# Mutational variants of a nanobody against bacterial glutaredoxin

The target was a bacterial glutaredoxin: MIMITIYTKNNCPYCIRAKDLLNKRKLEYKEINISENPELLEEMLEKSQGMKTMPQIFIDEKHIGGCDDLYKYDEDVGFDMK

The starting nanobody, numbered sequentially along its chain, was: EVQLVESGGGVVQPGGSLRLSCAASGFTLSKRDMYWYRQAAGIERELIASILTNGSLNYVDSVKGRFTISRDNSENTMYLQMNSLRAEDTGLYYCATDRGEPGSEDFVWGQGTLVTVSS

Co-folded model of the target and the binder:
């Protein structure tokens, strides 16, 4: 079982697109919305080495990147853990 | 040129319904992610609904169950059906799409259509 964490913000089209991919793959994930939890922005920045764009996605604590990186991960590696 | 024109706004009583339209020209609406935003006075525009190219629908919690986004590809038009309207839904409603690269935040916007829910 893999642990997926996605950092999002309000009014974020790429966050919608990233979650759509995860939902289509029937993957569970933990969503951390920094607009509702701004104190967690520093946590995100530390884990992403200063990346401020949204979303930021982690799989088993490994930083995958943003929405485009998630789609590339899906193409290159995939989530075949059924 | 890529253009979006909103219509269908008006004055309505609380609990009422309106149907907004977003007519697109210069591109095929079904080939781009499409969004509805609204803006109340003194507040940033709020993303409220989206329809992605794959047909997936997304809504913010404040409108979920009351608003329905749809599109008519033969008319190149997106719709927002708004039911059970509340005073806090008052605002200027915009449709939008990404001008180029997804996530660039360089959107094409319409001029907006005003919705007023009278108390």
């Amino acid at each position: 079982m893999i642990m997926i964490t996605i950092y999002t913000k309000n009014n974020c089209p790429y966050c919608i697109r990233a979650k759509d991919l995860l939902n289509k793959r029937k993957l569970e994930y933990k969503e951390i919305n920094i607009s509702e939890n701004p104190e967690l922005l520093e946590e995100m920045l530390e884990k992403s080495q200063g990346m401020k764009t949204m979303p930021q996605i982690f799989i088993d604590e490994k930083h995958i990147g943003g929405c485009d990186d998630l789609y590339k991960y899906d193409e290159d590696v995939g989530f075949d853990m059924k | 040129e890529v253009q979006l024109v909103e219509s269908g706004g008006g004055v309505v009583q609380p609990g009422g319904s309106l149907r907004l339209s977003c007519a697109a020209s210069g591109f095929t609406l079904s080939k781009r992610d499409m969004y509805w935003y609204r803006q109340a006075a003194g507040i940033e525009r709020e993303l409220i609904a989206s329809i992605l190219t794959n047909g997936s629908l997304n809504y913010v919690d404040s409108v979920k169950g009351r608003f329905t986004i749809s599109r008519d590809n033969s008319e190149n038009t997106m719709y927002l059906q708004m039911n059970s309207l509340r005073a806090e839904d008052t605002g200027l409603y915009y449709c939008a799409t990404d001008r180029g690269e997804p996530g660039s935040e360089d959107f094409v916007w319409g001029q907006g259509t005003l919705v007023t829910v009278s108390s």

Nothing was measured in the laboratory; all structures and effects on binding were computed predictions.

(1) The first variant changed S to L at position 56 (CDR2) and G to L at position 103 (CDR3). S56 had hydrogen-bonded to target D20 and K24, and the G103 backbone to target Y14. With both mutations, binding was expected to weaken greatly. No reliable complex emerged. Leucine cannot replace serine's side-chain hydrogen bonds, although added bulk at 103 may also have contributed.

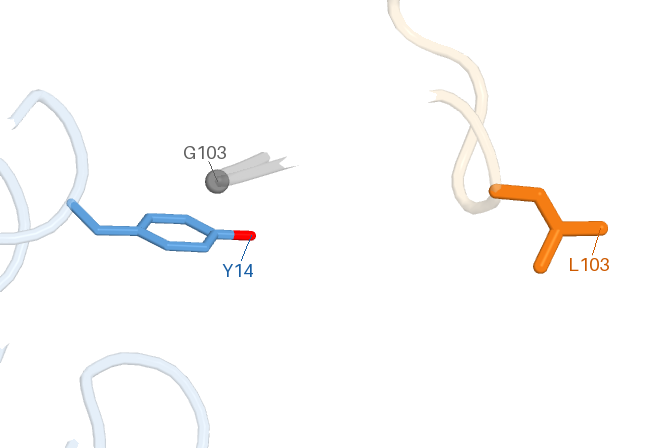
G to L at position 103 beside target Y14, laid onto the earlier pose, with the old residue gray, the new one orange and the target blue. Throughout, dashed lines are the polar contacts of just the one model drawn; the text goes by what most predictions agree on, which may be fewer bonds.

(2) In CDR2, T to I at position 53 was paired with N to D at position 58. Binder T53 had grazed target R17, and N58 had rested against target I16. The pair yielded a looser predicted binder, whose placement was uncertain. A charge beside the nonpolar I16 may have been costly, as may the loss of the threonine hydroxyl.

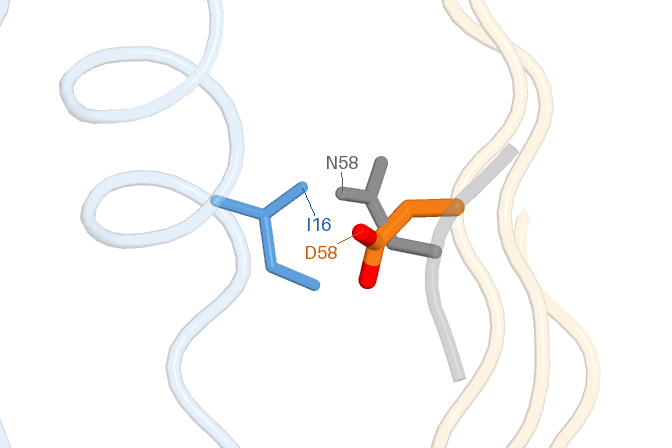
N to D at position 58, with target I16.

(3) Y to A at position 35 replaced a CDR1 ring that lay against target P13. The computed call was far worse, and no binding mode could be assigned. Aromatic rings pack well against proline, and alanine was probably too small to cover that surface.

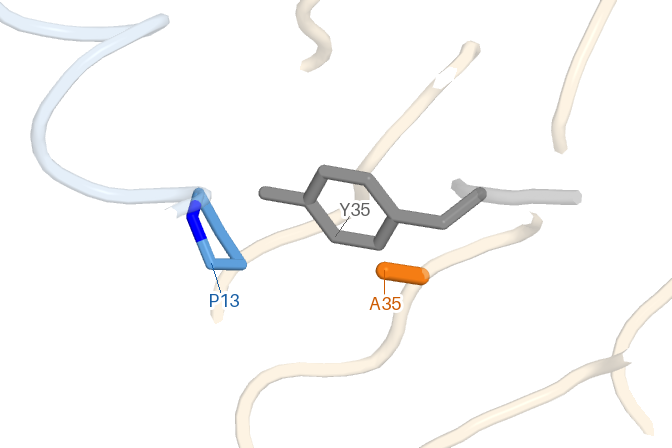
Y to A at position 35, with target P13.

(4) P to R at position 102 altered a CDR3 residue packed against target Y14. With arginine in place, the nanobody was predicted to bind better, and this became the best design so far. R102 kept the Y14 contact and formed a salt bridge with target D68, which likely outweighed its proximity to the positive target R17. Binder L52 and T53 also gained contacts with R17.

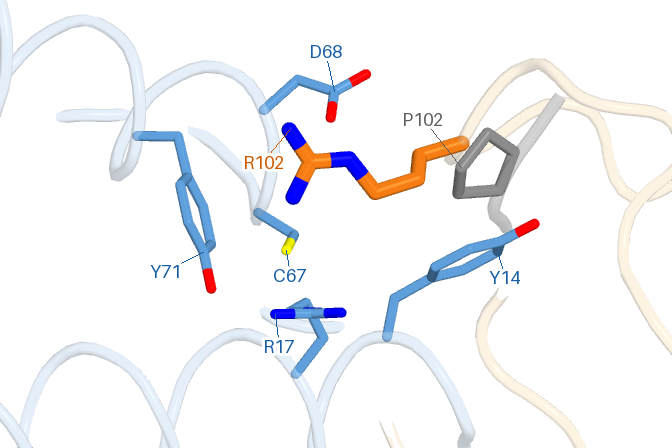
P to R at position 102, with target Y14, R17, C67, D68 and Y71.

(5) With R102 carried forward, L to Q at position 52 (CDR2) was combined with D to V at position 98 (CDR3). L52 had lain across target I16, R17 and D20, while D98 hydrogen-bonded to target Y14. Predicted binding fell sharply, leaving no dependable model of the complex. Polar glutamine may have suited that helix surface poorly, but valine also removed a hydrogen-bonding group.

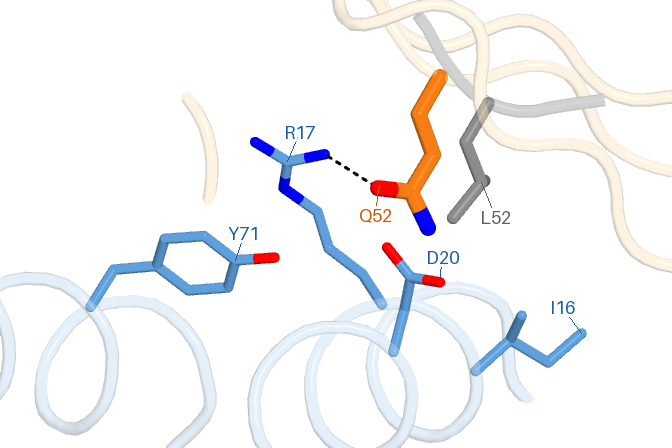
L to Q at position 52, with target I16, R17, D20 and Y71.

(6) L to T at position 52 shortened the same helix-facing side chain, and F to L at position 107 replaced a CDR3 ring touching target P13. Together they gave a much looser predicted binder than variant 4, with no settled orientation. Threonine was possibly too short and polar to cover target I16 as leucine had.

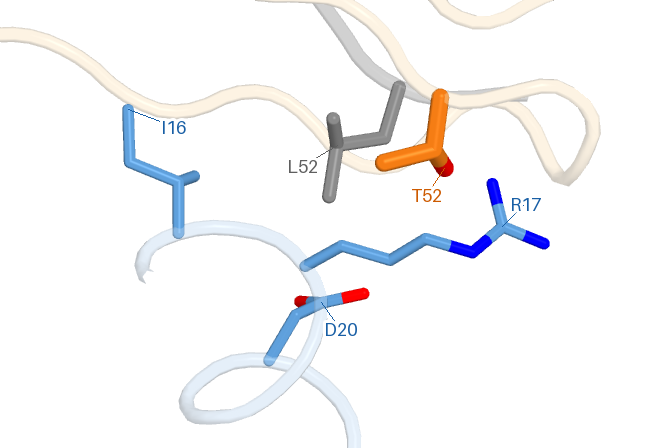
L to T at position 52, with target I16, R17 and D20.

(7) F to L at position 107, the contact with target P13, was next tested alone. The prediction showed essentially no difference, so variant 4 was retained. Leucine still packed against P13. The binder's S104 backbone gained a hydrogen bond to target Y14 as D98 lost its own, and binder L52 and T53 lost contact with target R17. The ring thus seemed dispensable, implicating position 52 in the preceding result.

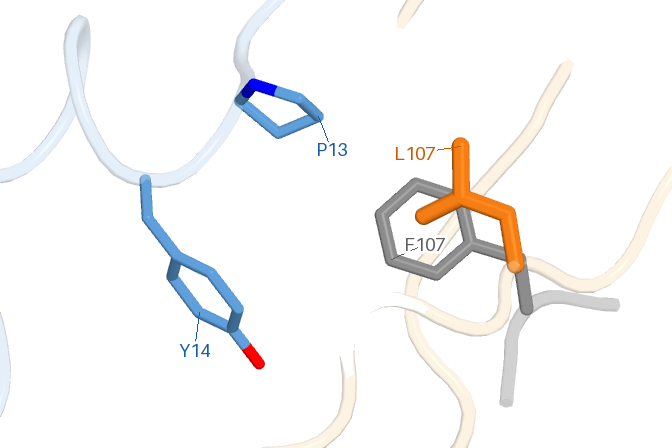
F to L at position 107, with target P13 and Y14.

(8) G to W at position 103 and F to Y at position 107 enlarged residues that had, respectively, made a backbone hydrogen bond to target Y14 and touched target P13. So modified, the nanobody was expected to bind worse. Y107 kept the P13 contact, whereas W103 lay against target D68, and neither position 103 nor D98 still hydrogen-bonded to Y14. Tryptophan may have displaced the loop while offering the acidic D68 little in return.

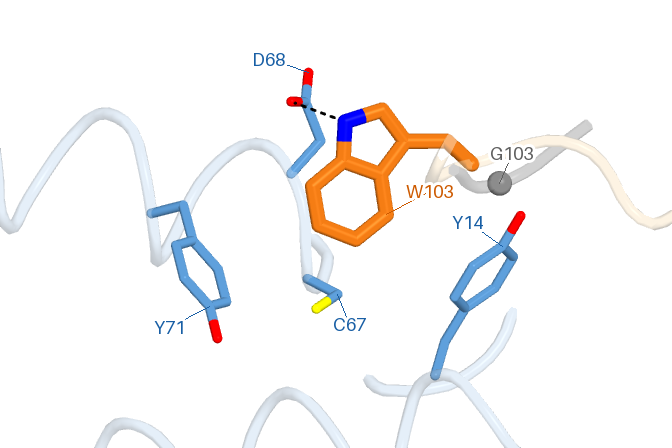
G to W at position 103, with target Y14, C67, D68 and Y71.

(9) N to S at position 54 (CDR2) and D to G at position 98 replaced hydrogen-bond partners of target D20 and Y14, respectively. When both were applied, modelled binding weakened. S54 still bonded to D20, but G98 made no consistent contact, and binder L52 and T53 disengaged from target R17. A more flexible CDR3 or a shifted CDR2 could have been responsible.

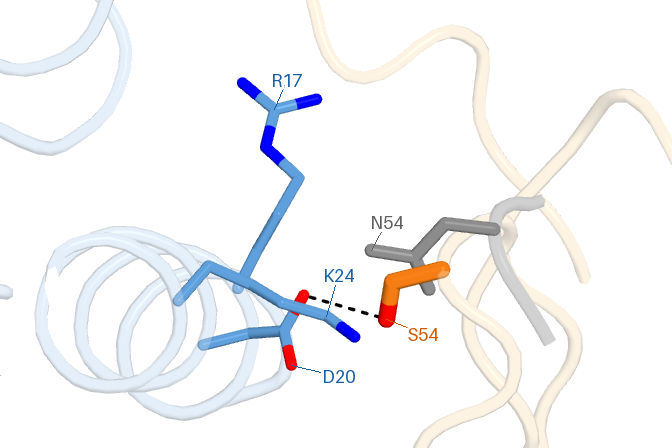
N to S at position 54, with target R17, D20 and K24.

(10) D to Y at position 33 (CDR1) accompanied T to E at position 53. Both original residues had engaged target R17, D33 by a salt bridge and T53 by a hydrogen bond. The mutations produced a far weaker predicted binder that could not be placed reliably. Glutamate at 53 apparently did not substitute for the acid removed at 33, suggesting that the location of the charge mattered.

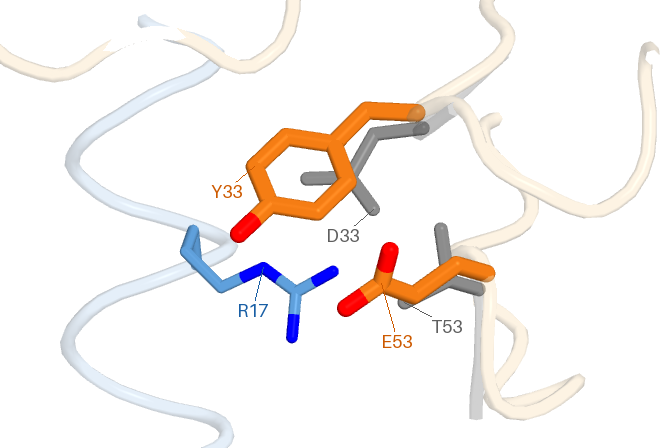
D to Y at position 33 and T to E at position 53, laid onto the earlier pose, with target R17.

(11) L to I at position 52 was joined by D to Y at position 98, affecting the packing against target I16, R17 and D20 and the hydrogen bond to target Y14. The computed verdict was far worse, and the geometry was unresolved. Even leucine's isomer may have fitted the helix badly, though a bulky tyrosine at 98 was an equally possible cause.

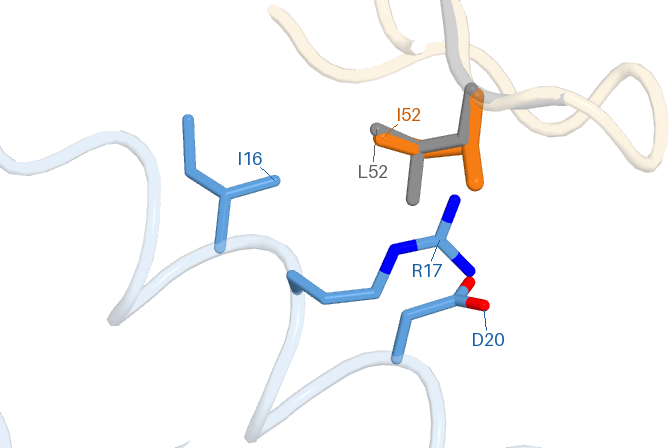
L to I at position 52, laid onto the earlier pose, with target I16, R17 and D20.

(12) N to Y at position 54 and G to V at position 103 changed residues hydrogen-bonded to target D20 and Y14, respectively. With these in place, poorer binding was predicted. Y54 only brushed target K24, and V103 scarcely reached target Y14 and T53. New contacts from binder D33 to target R17, and from D98 and S104 to target Y14, seemingly did not repay the lost bonds.

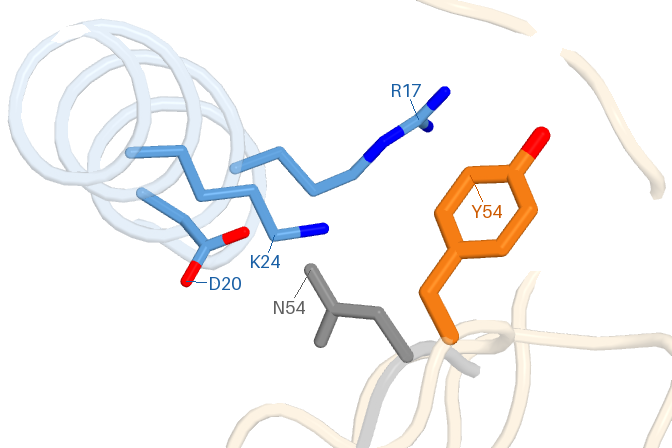
N to Y at position 54, with target R17, D20 and K24.

(13) D to P at position 98 was combined with F to L at position 107. D98 had hydrogen-bonded to target Y14, and F107 had touched target P13. Binding was expected to strengthen, and this variant became the best design so far. L107 kept the P13 contact, while P98 had no persistent partner. Because L107 alone had been neutral, the gain pointed to proline. The contacts did not explain it, but proline may have stiffened CDR3 in a useful shape.

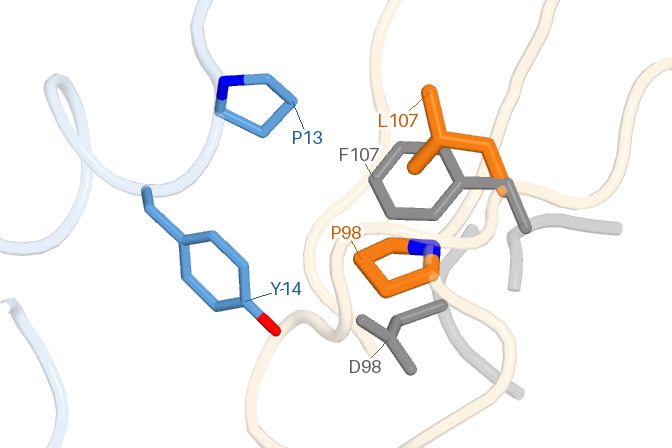
D to P at position 98 and F to L at position 107, with target P13 and Y14.

(14) On the design carrying P98, R102 and L107, N to D at position 54 replaced the amide bonded to target D20. This yielded a looser predicted binder. D54 formed a salt bridge with target K24 but sat close to the negative D20, which also lost its hydrogen bond from binder S56. Repulsion and lost hydrogen bonding probably outweighed the new ion pair.

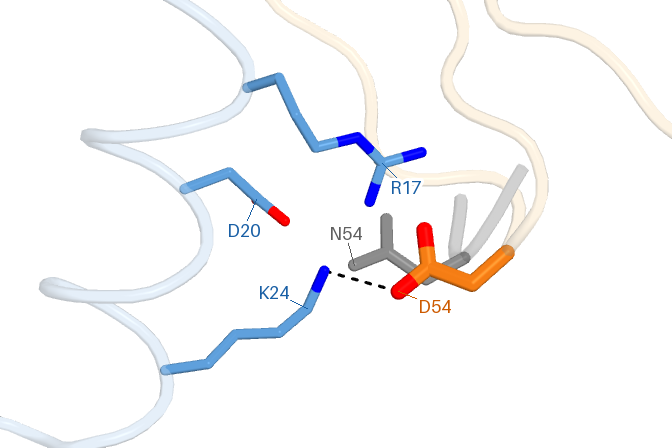
N to D at position 54, with target R17, D20 and K24.

(15) D to T at position 33 came with G to E at position 103. D33 had formed the salt bridge with target R17, whereas G103 by now only skimmed target Y14. The predicted result was far worse, without a trustworthy structure. Removing the salt bridge was a likely cause, consistent with variant 10, although E103 might also have been repelled by target D68.

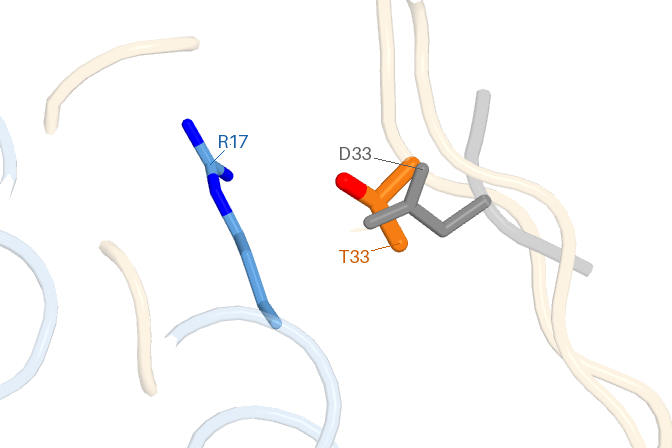
D to T at position 33, with target R17.

(16) G to R at position 103 and E to D at position 105 changed CDR3 residues that were then in marginal contact with target Y14. With both in place, the nanobody was predicted to bind better and became the best design so far. R103 packed against target Y14, R17, C67, D68 and Y71 and made a backbone hydrogen bond to D68. Binder D105 and R102 gained backbone hydrogen bonds to Y14. The broader interface likely offset the like charges of R103 and R17, but neither mutation could be credited separately.

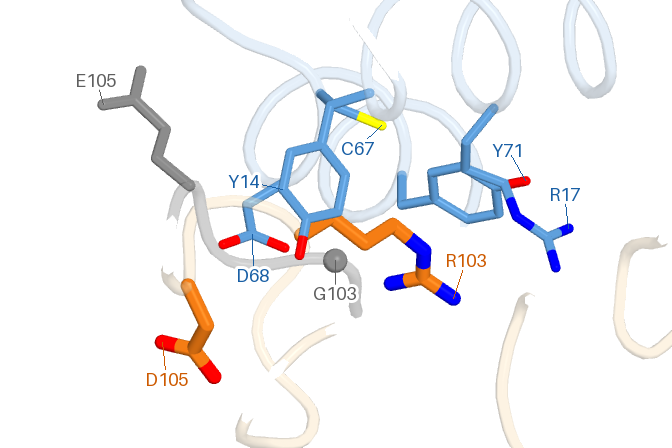
G to R at position 103 and E to D at position 105, with the old binder laid onto the new pose beside target Y14, R17, C67, D68 and Y71.

(17) With R103 and D105 retained, N to D at position 54 was combined with R to G at position 102. N54 had hydrogen-bonded to target D20, and the R102 backbone to target Y14. Computed binding weakened greatly. D54 again paired with target K24 while close to D20, G102 had no stable contact, and binder Y35, L52 and P98 lost interactions with target P13, I16 and Y14, respectively. Added loop flexibility may have compounded the repulsion inferred in variant 14.

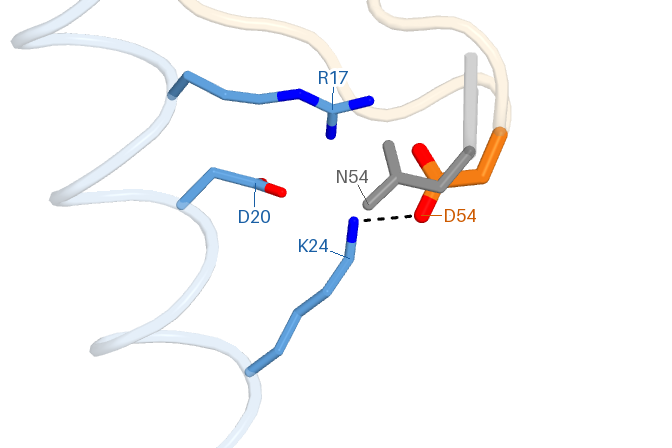
N to D at position 54, shown beside target R17, D20 and K24.

(18) D to Y at position 105 replaced a residue whose backbone hydrogen-bonded to target Y14. It gave a looser predicted binder than variant 16. Y105 lay against target Y14, T53 and M54 and hydrogen-bonded to the M54 backbone, but binder P98 and R103 no longer packed against Y14. The large ring appeared to gain its contacts at its neighbors' expense.

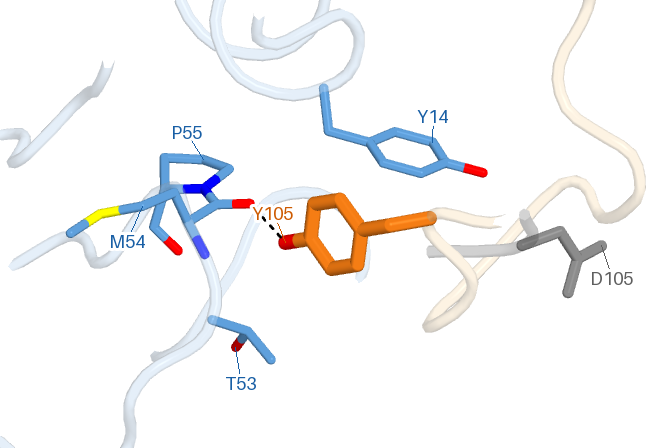
D to Y at position 105, with the old binder laid onto the new pose beside target Y14, T53, M54 and P55.

(19) S to F at position 56 exchanged the hydroxyl bonded to target D20 and K24 for an aromatic ring. The computed call was far worse, and no credible complex was obtained. Together with variant 1, this suggested that a large nonpolar group was unsuited to that charged patch.

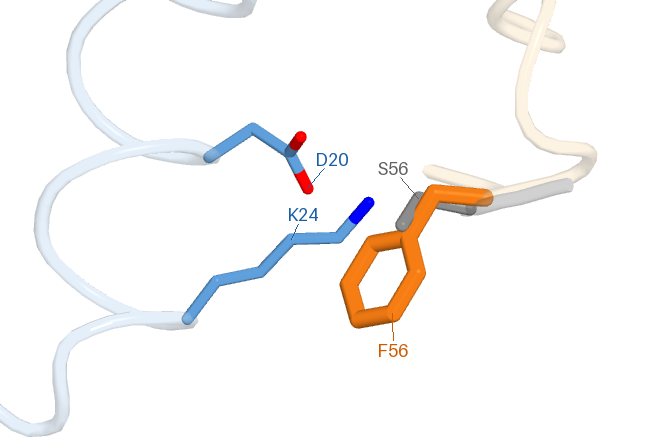
S to F at position 56, with target D20 and K24.

Variant 16 was the best design overall. It differed from the start by P98, R102, R103, D105 and L107 and was predicted to bind far better, with moderate confidence in the modelled interface. Its sequence was: EVQLVESGGGVVQPGGSLRLSCAASGFTLSKRDMYWYRQAAGIERELIASILTNGSLNYVDSVKGRFTISRDNSENTMYLQMNSLRAEDTGLYYCATPRGERRSDDLVWGQGTLVTVSS

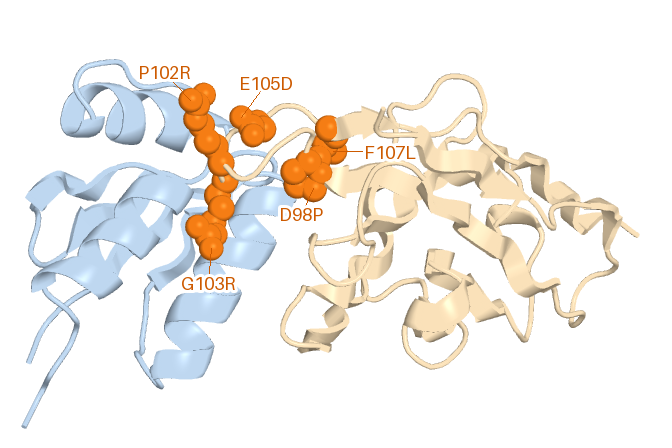
The final complex, with the target pale blue, the binder pale orange and side chains that differ from the start as orange spheres.

Along the target helix from P13 to K24, the predictions favored nonpolar packing at one end and matched polar groups at the other. Target P13 was best served by the binder's aromatic Y35, with either leucine or phenylalanine at 107. Binder L47, L52 and N58 covered target I16, while framework Y37, E44, R45 and L47 hydrogen-bonded to the nearby target loop residue N11. Target R17 paired with an acid at 33 and threonine at 53, and target D20 and K24 favored small, neutral hydrogen-bonding residues, N54 and S56.

In CDR3, the predictions favored proline at 98, arginine at 102, and R103 together with D105. This combination directed backbone hydrogen bonds at target Y14 and extended a long side chain to target C67, D68 and Y71. They disfavored removing the ring at 35, placing an acid at 54, and putting bulky rings at 56 or 105. Replacing D33 or L52 also fared badly, though always alongside another mutation. New contacts did not ensure better predicted binding, particularly when established ones were lost.